# An antibody interface on a Rhodococcus DUF3263 protein

The target is a DUF3263 domain-containing protein from Rhodococcus, or possibly one domain of it. Its site combines helical surfaces with an exposed loop, mixing hydrophobic and charged side chains. The binder is an antibody Fv, numbered sequentially along each chain.

Target sequence: MMKRHDKELADFALRWLPFGGPTEEDILVNFGITKEQFHFRIRRMVDVYPESELGRALLRRLQAKAAVEANARFEQVQ

Starting design: VH: EVQLVESGGGLVKPGGSLKLSCTASGFTFSNYDMSWVRQTPEKRLEWVAFIFGGSGKTYYPDTVKGRFTISRDNAENTLYLQMSSLKSEDTAIYYCARDDINYFEYWGLGTTLTVSS VL: DIQMTQSPSSLSASLGGRVTITCKASQDISILLAWYQHKPGKGPRLLIHYAKTLQPGIPSRFSGSGSGRDYSFSISNLEPEDVATYYCLQVQNSFSFGAGTKLELK

The predicted pose of the binder on its target:
């Protein structure tokens, strides 16, 4: 079971999911927190609710985005 | 009662332009993300445009990027799709859809675009 | 791009029977999959989201399951109003529909 404000963060992340996740600016404007704080809150939510299919889906997507961005940056430097 | 009513379809020659409209009622339009989805003559469904409710940021698949523009008028509860450089493969029934966290929960009845010589 | 392979393309079944439709994604979509029913002259109807969660008002004879890349949708106790085309939709990366399954009654 998910707390109310955790659900708001999760819903926001899901709205952005098809497009690679929310930007730092969008997170700040909507929640007043940093991108790092946002990702920490999502990861903590998955840890508290391990059977949450929503939490697992969000974490998987955020991890996949981070890997893609890291590879793209590496290729640009090469 | 949520209602979405599309209009503006018709017959257009290749290379032409057309603007579709979708009038929304029964919900606070500005609070919702919106999409256009089309059904081809082969009965395939294809997403063609998305617009956020708050930020108004827009997204498109590569097949229509640069040719289609989604926009909204929140004061008029209306969603638009401006289409240009139309091709025969753009022939479809175009649906207005309300996005409820990335699933298309409510749809209109569609408006038909035919692109033919 | 995520490709959705939906099977079968069409099927015919008897009233009161059961059918199963599958969708396979080209990559893991983490249950970010919906099932739609579409009848001519109407907009598509959302039946199931997050692979297995029924929308309010959808009869329990509709069901969904799956994870990772492999998803299934079933209709039990088929009724005449179930004649339609059914589509899966992934929302993990962009939006991709399966090609559809046309269901007919024998």
């Amino acid at each position: 079971m998910m707390k109310r404000h955790d659900k708001e963060l999760a819903d926001f992340a899901l709205r952005w999911l098809p497009f690679g996740g929310p930007t730092e600016e969008d997170i700040l404007v909507n929640f007043g927190i940093t991108k790092e704080q946002f990702h920490f809150r999502i990861r903590r939510m998955v840890d508290v609710y391990p059977e949450s299919e929503l939490g697992r889906a969000l974490l998987r997507r955020l991890q996949a985005k981070a890997a893609v961005e890291a590879n793209a940056r590496f290729e640009q430097v090469q | 009662e949520v209602q979405l009513v599309e209009s503006g379809g018709g017959l257009v020659k290749p290379g032409g332009s057309l603007k579709l409209s979708c009038t929304a009622s029964g919900f606070t339009f500005s609070n919702y993300d919106m999409s256009w989805v089309r059904q081809t003559p082969e009965k395939r469904l294809e997403w063609v445009a998305f617009i956020f409710g708050g930020s108004g940021k827009t997204y498109y698949p590569d097949t229509v990027k640069g040719r289609f523009t989604i926009s909204r008028d929140n004061a008029e509860n209306t969603l638009y799709l401006q289409m240009s450089s139309l091709k025969s493969e753009d022939t479809a029934i175009y649906y207005c859809a309300r996005d409820d966290i990335n699933y298309f929960e409510y749809w209109g009845l569609g408006t038909t675009l035919t692109v033919s010589s | 791009d995520i490709q959705m392979t939906q099977s079968p393309s069409s099927l015919s079944a008897s009233l009161g029977g059961r059918v199963t439709i599958t969708c396979k994604a080209s990559q893991d979509i983490s249950i970010l999959l919906a099932w739609y029913q579409h009848k001519p002259g109407k907009g598509p109807r959302l039946l199931i989201h997050y692979a297995k969660t029924l929308q309010p008002g959808i009869p329990s004879r509709f069901s969904g399951s799956g994870s990772g890349r492999d998803y299934s949708f079933s209709i039990s106790n088929l009724e005449p109003e179930d004649v339609a085309t059914y589509y899966c939709l992934q929302v993990q990366n962009s939006f991709s529909f399966g090609a559809g399954t046309k269901l007919e009654l024998k």

All structures here are computed models, and every binding outcome is a prediction drawn from them rather than a measurement.

Initially, the heavy chain lies against target R15, W16 and loop residue F19. The light chain also reaches the loop, and faces the helix carrying target E53, L54, A57, R60 and R61. Each mutant is compared with the parent, the best design up to that point.

## The target loop and its neighboring helices

The first mutant, heavy-chain F50L/G53N, is predicted to destabilize the complex. In the parent, these CDR-H2 residues meet the target differently: F50 packs against target F19, while G53 only grazes target R15. Leucine removes a ring and asparagine adds bulk where there was no side chain. Either could be responsible, as the mutant yields no reliable binding geometry.

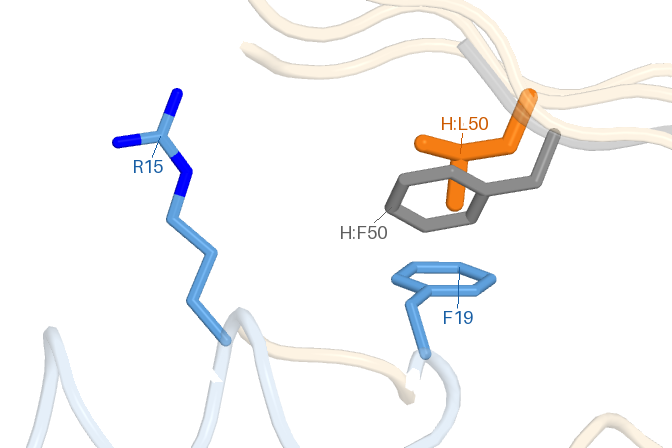
Heavy-chain F50L near target R15 and F19, with the old side chain gray, the new one orange and target residues blue. Here and below, any dashes link polar atoms that lie close in one sampled model; the text goes by what most predictions agree on, which may be fewer bonds.

Heavy-chain I101S with light-chain S30D leaves predicted binding about the same. In CDR-H3, I101 rests on target D11, L14 and R15, whereas serine merely brushes D11 and L14. In CDR-L1, aspartate keeps the contact with target A57 and turns a hydrogen bond to target R60 into a salt bridge. The effects may cancel, or both may be small. Neither substitution is kept.

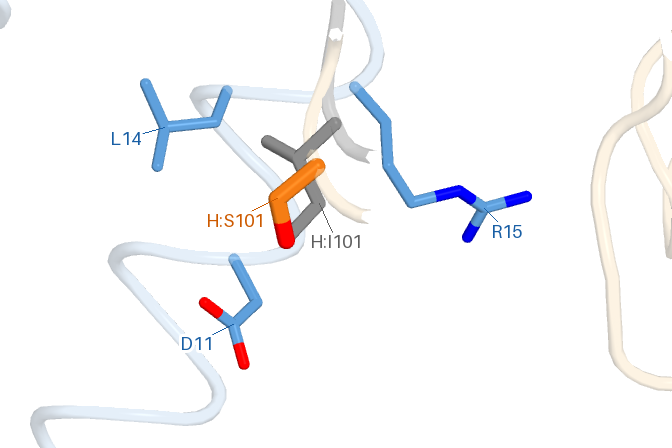
Heavy-chain I101S beside target D11, L14 and R15.

Light-chain L32F/S94L brings a predicted gain. L32 in CDR-L1 reaches only target L17, but phenylalanine spans target L14, L17, L54 and A57. In CDR-L3, L94 preserves the backbone hydrogen bond with target P18 and adds packing on target F19. Light-chain I31 also picks up target L54. Both substitutions plausibly help by covering nonpolar surface, and this mutant becomes the parent.

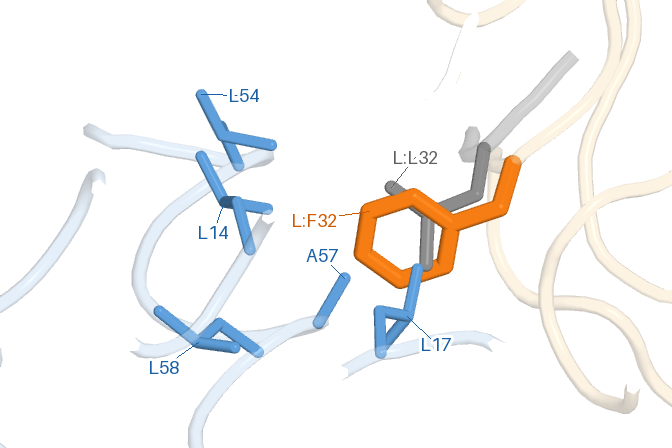
Light-chain L32F among target L14, L17, L54, A57 and L58.

Heavy-chain F52M/G53V with light-chain I31M gives a large predicted loss. The parent's F52 lies across target R15, W16 and F19, and flexible methionine may be a poor substitute for its flat ring. Valine could crowd position 53, near target R15, while I31M alters a residue touching target E53 and L54. No dependable model emerges to separate these possibilities.

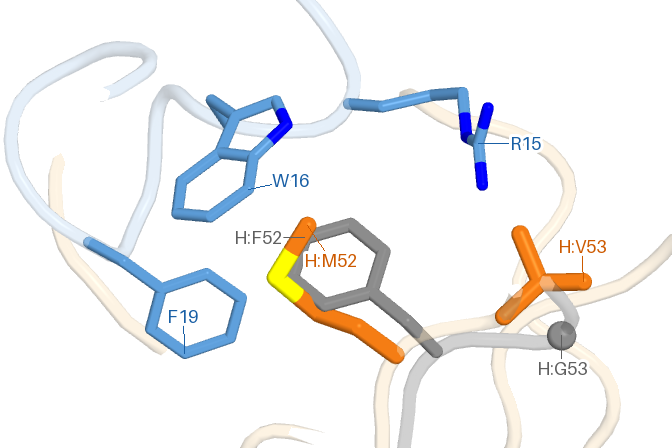
Heavy-chain F52M/G53V overlaid on the parent's pose, with target R15, W16 and F19.

Light-chain F32V/L94W is predicted to destabilize the complex severely. Valine is probably too short to span the target patch from L14 to A57 as F32 does, and tryptophan may be too large for L94's place beside target P18 and F19. The mutant cannot be placed with confidence, but the result suggests that hydrophobic residues must also fit.

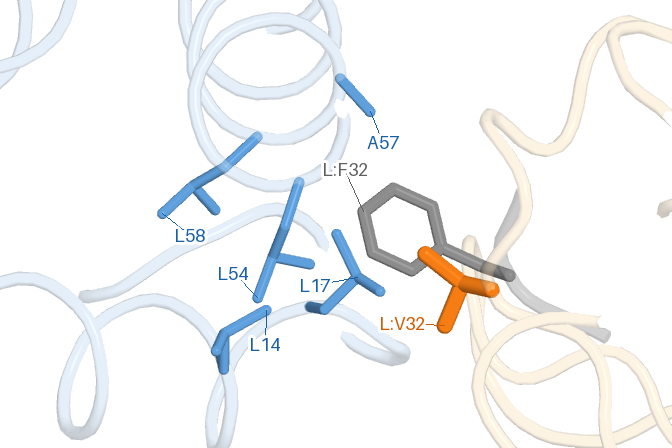
Light-chain F32V overlaid on the parent's pose, with target L14, L17, L54, A57 and L58.

A large predicted loss also follows heavy-chain F50Q/Y59M. Both original CDR-H2 rings pack on target F19, so this pair strips away part of its aromatic enclosure and puts a polar amide beside it. That is a plausible cause, although the mutant's own contacts are unresolved.

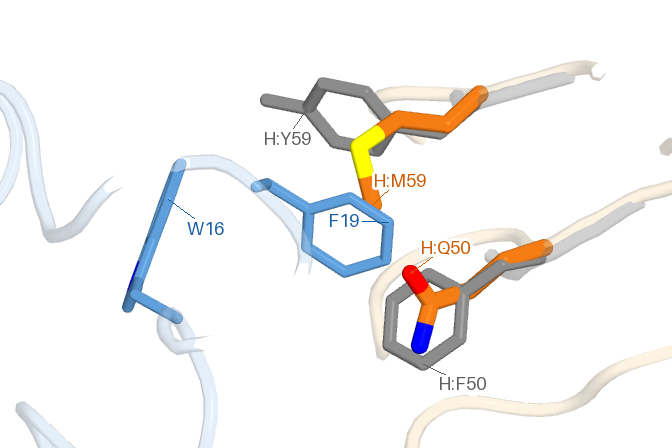
Heavy-chain F50Q/Y59M overlaid on the parent's pose, with target W16 and F19.

With heavy-chain F50Y/N102D, the predicted loss is again large. Tyrosine retains the ring against target F19 but adds a hydroxyl that needs room and a partner. N102 in CDR-H3 hydrogen-bonds to the backbone of target L14; if it donates to the carbonyl, a charged aspartate cannot replace it. Without a trustworthy pose, both explanations remain open.

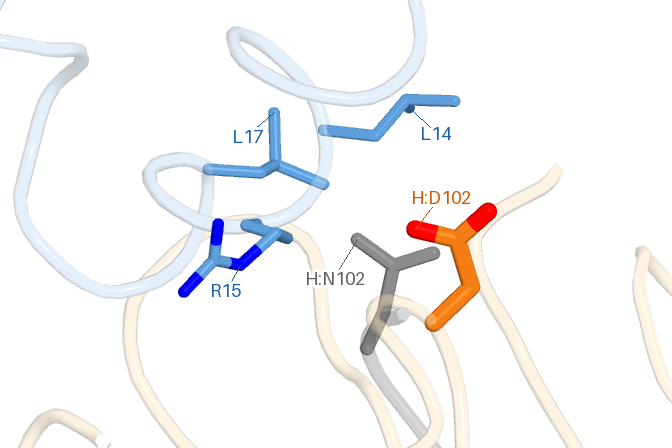
Heavy-chain N102D overlaid on the parent's pose, with target L14, R15 and L17.

Light-chain F32P/V91I/L94P is predicted to be strongly destabilizing. The prolines remove the ring covering the target's leucine patch and the leucine against target F19. Proline also restricts the backbone and lacks an amide hydrogen, which could disrupt position 94's bond with target P18. V91I enlarges a residue that scarcely reaches target L17 and P18. The resulting arrangement is uncertain.

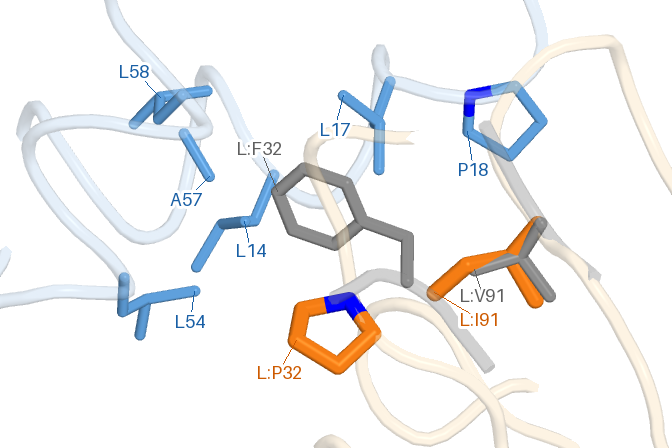
Light-chain F32P/V91I overlaid on the parent's pose, with target L14, L17, P18, L54, A57 and L58.

## The charged rim of the site

Light-chain S30K/Y50F produces a large predicted loss. S30 sits against target A57, so lysine brings positive charge near target R60 and R61. Y50 in CDR-L2 packs on target L54, and phenylalanine removes only its hydroxyl. Repulsion is a reasonable guess, but no convincing pose is obtained, and the hydroxyl may matter too.

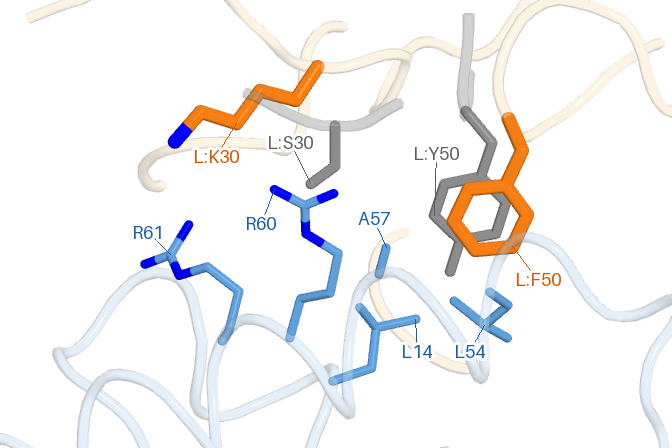
Light-chain S30K/Y50F near target L14, L54, A57, R60 and R61.

Heavy-chain D33L with light-chain K52R is also predicted to destabilize the complex greatly. In the parent, D33 in CDR-H1 forms a salt bridge with target R15, and K52 in CDR-L2 forms one with target E53. Arginine conserves its charge while leucine does not, making D33L the likelier cause, though the mutant has no reliable model to confirm this.

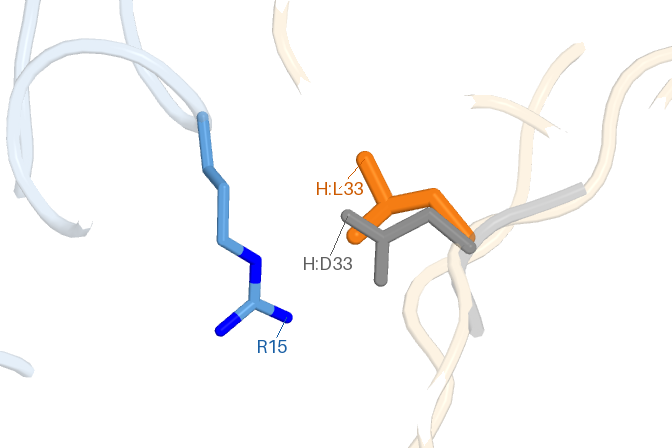
Heavy-chain D33L overlaid on the parent's pose, with target R15.

Light-chain S30D/Q92Y is predicted to stabilize the complex. D30 again pairs with target R60 while touching target A57. In CDR-L3, Y92 keeps glutamine's backbone hydrogen bond and packing with target R61, and its ring may offer arginine a better surface. Light-chain I31 gains target A57, while F32 loses target L14. Since S30D previously came with another substitution, neither change can take sole credit. Both pass into the new parent.

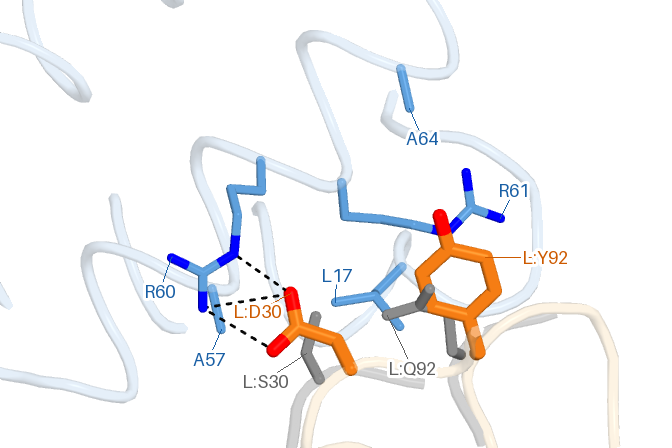
Light-chain S30D/Q92Y with target L17, A57, R60, R61 and A64.

Heavy-chain D99N with light-chain I31K/L33F makes no appreciable predicted difference. K31 trades isoleucine's packing on target E53, L54 and A57 for a salt bridge with E53, while light-chain K52 loses its own bridge to that glutamate. The charge pair thus seems merely to change hands. Positions 99 and 33 make no steady target contact before or after, and the parent stays.

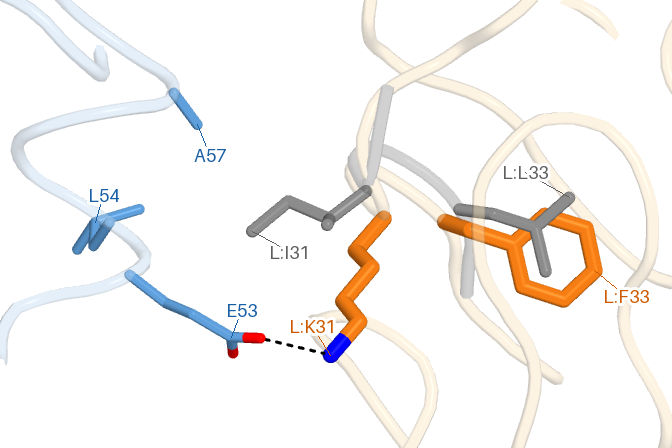
Light-chain I31K/L33F with target E53, L54 and A57.

Predicted binding is likewise essentially unchanged by heavy-chain K57R with light-chain L33F. K57 in CDR-H2 packs on target W16 and pairs with target D26. Arginine does both and also reaches target E25, while F33 remains out of steady contact. An extra salt bridge need not bring a gain, perhaps because exposed charges are already well solvated. This mutant is not retained.

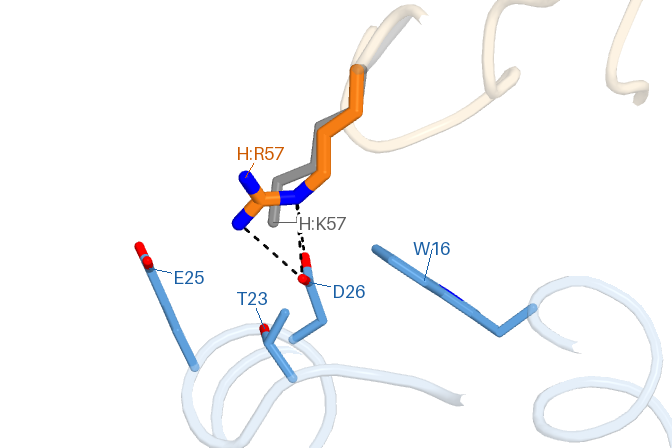
Heavy-chain K57R beside target W16, T23, E25 and D26.

Combining heavy-chain K57R/D99N with light-chain I31K yields a predicted gain. R57 bridges target E25 and D26 and packs on W16, now also packing on D26 and hydrogen-bonding to target T23. K31 again exchanges packing for a salt bridge with target E53, and light-chain F32 recovers target L14. N99, in CDR-H3, has no steady target contact.

All three substitutions appeared in neutral mutants containing light-chain L33F. They may cooperate, or L33F may have masked a benefit; the contacts do not decide. The three are carried forward.

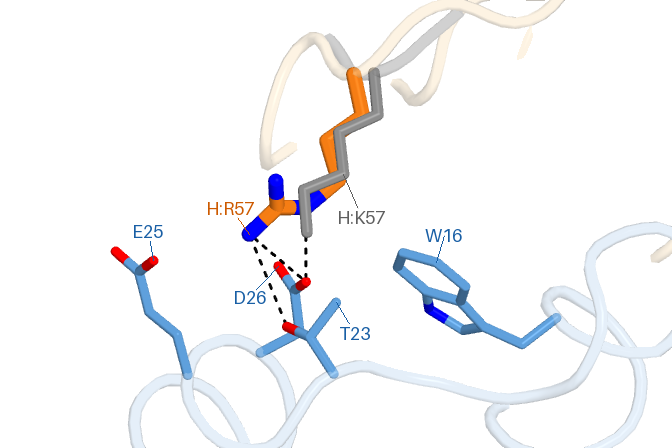
Heavy-chain K57R with target W16, T23, E25 and D26.

## Contacts along the target helices and around the loop

Light-chain D30W/Y50N leads to a predicted loss. Tryptophan packs on target A57 and R60 but gives up the salt bridge, and short, polar N50 hardly reaches target L54. New contacts from light-chain Y92 to target L17 and from light-chain N93 to target R61 apparently fail to compensate.

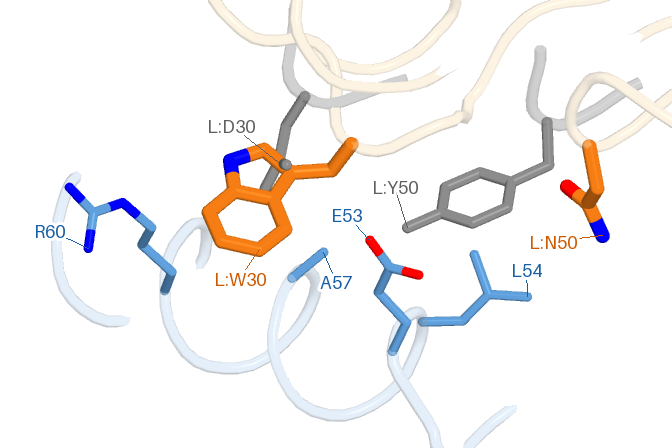
Light-chain D30W/Y50N with target E53, L54, A57 and R60.

Light-chain K31N/Y50H/Y92P is predicted to destabilize the complex as well. N31 loses the bridge to target E53, H50 only skims target L54, and P92 still packs on target R61 but lacks the backbone hydrogen bond. Light-chain D28, D30 and F32 all gain contacts with R61, which suggests a local rearrangement that does not repay those losses.

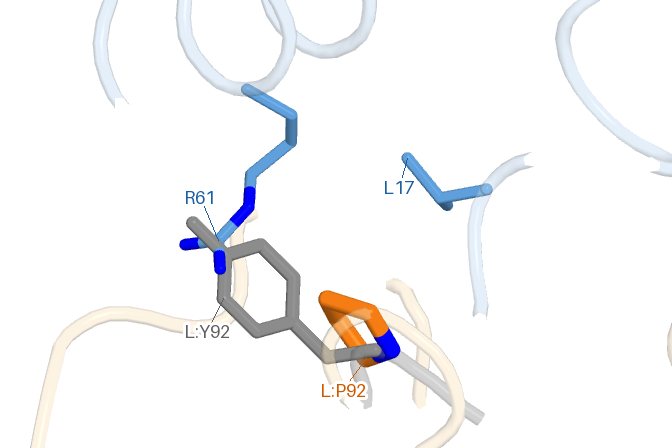
Light-chain Y92P beside target L17 and R61.

Heavy-chain R57W with light-chain Y92E causes a large predicted loss. W57 gives up the polar network with target T23, E25 and D26, making only glancing contact with W16 and D26. E92 forms salt bridges with target R61 and K65, and its backbone hydrogen bond moves from R61 to K65. Light-chain D30 and F32 also engage R61. Losing the heavy-chain network probably outweighs these additions, although removing the tyrosine may contribute.

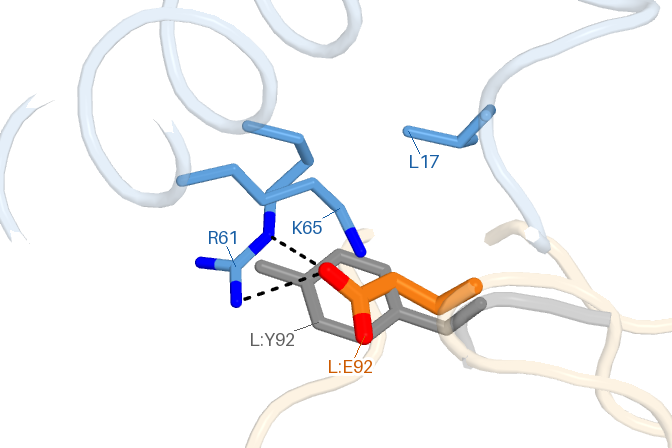
Light-chain Y92E with target L17, R61 and K65.

For heavy-chain F50L/N102S, the prediction is a large loss. Yet L50 still packs on target F19, and S102 keeps both the hydrogen bond to target L14's backbone and the contact with target P18. Only heavy-chain R57's packing on target D26 disappears, so the contacts explain little. The smaller side chains may simply fit less snugly.

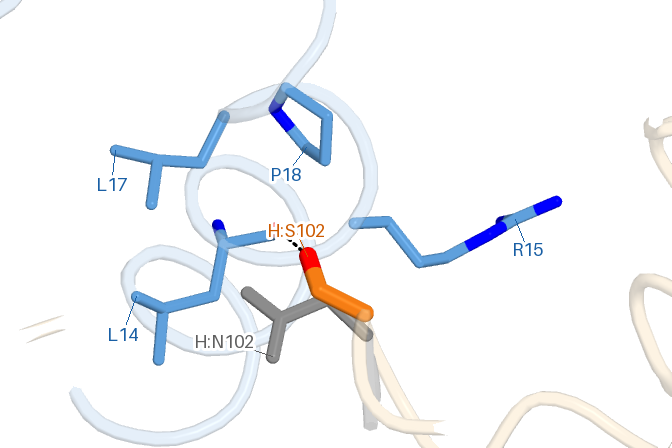
Heavy-chain N102S with target L14, R15, L17 and P18.

## What this target wants from a binder

The best design carries heavy-chain K57R/D99N and light-chain S30D/I31K/L32F/Q92Y/S94L. It shows a large predicted gain over the start, with a confidently modeled interface.

Final design: VH: EVQLVESGGGLVKPGGSLKLSCTASGFTFSNYDMSWVRQTPEKRLEWVAFIFGGSGRTYYPDTVKGRFTISRDNAENTLYLQMSSLKSEDTAIYYCARNDINYFEYWGLGTTLTVSS VL: DIQMTQSPSSLSASLGGRVTITCKASQDIDKFLAWYQHKPGKGPRLLIHYAKTLQPGIPSRFSGSGSGRDYSFSISNLEPEDVATYYCLQVYNLFSFGAGTKLELK

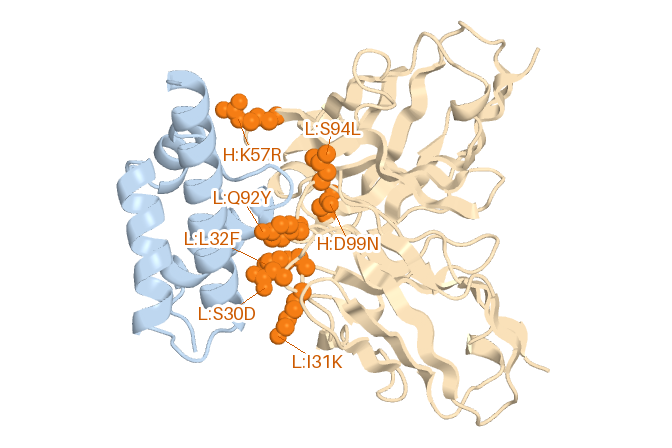
The final complex, with the target pale blue, the binder pale orange and side chains that differ from the start as orange spheres.

The predictions favor a closely fitted hydrophobic center. Target F19 is enclosed by heavy-chain W47, F50, F52 and Y59, together with light-chain L94 and F95. Light-chain F32 covers the target's leucine patch, with light-chain Y50 against target L54 and Y92 against target R61. Hydrogen bonds tie heavy-chain N102 to the backbone of target L14, and light-chain L94 to that of target P18.

Around this center, they favor complementary charges: acidic heavy-chain D33 and light-chain D30 opposite target R15 and R60, basic heavy-chain R57 opposite target E25 and D26, and basic light-chain K31 opposite target E53.

The predictions argue against replacing the central aromatic residues, crowding heavy-chain G53, putting proline at light-chain contact positions, removing charge partners, or placing lysine near target R60. Because every mutant combines substitutions, these preferences are inferences about individual positions, and extra contacts alone do not ensure a predicted gain.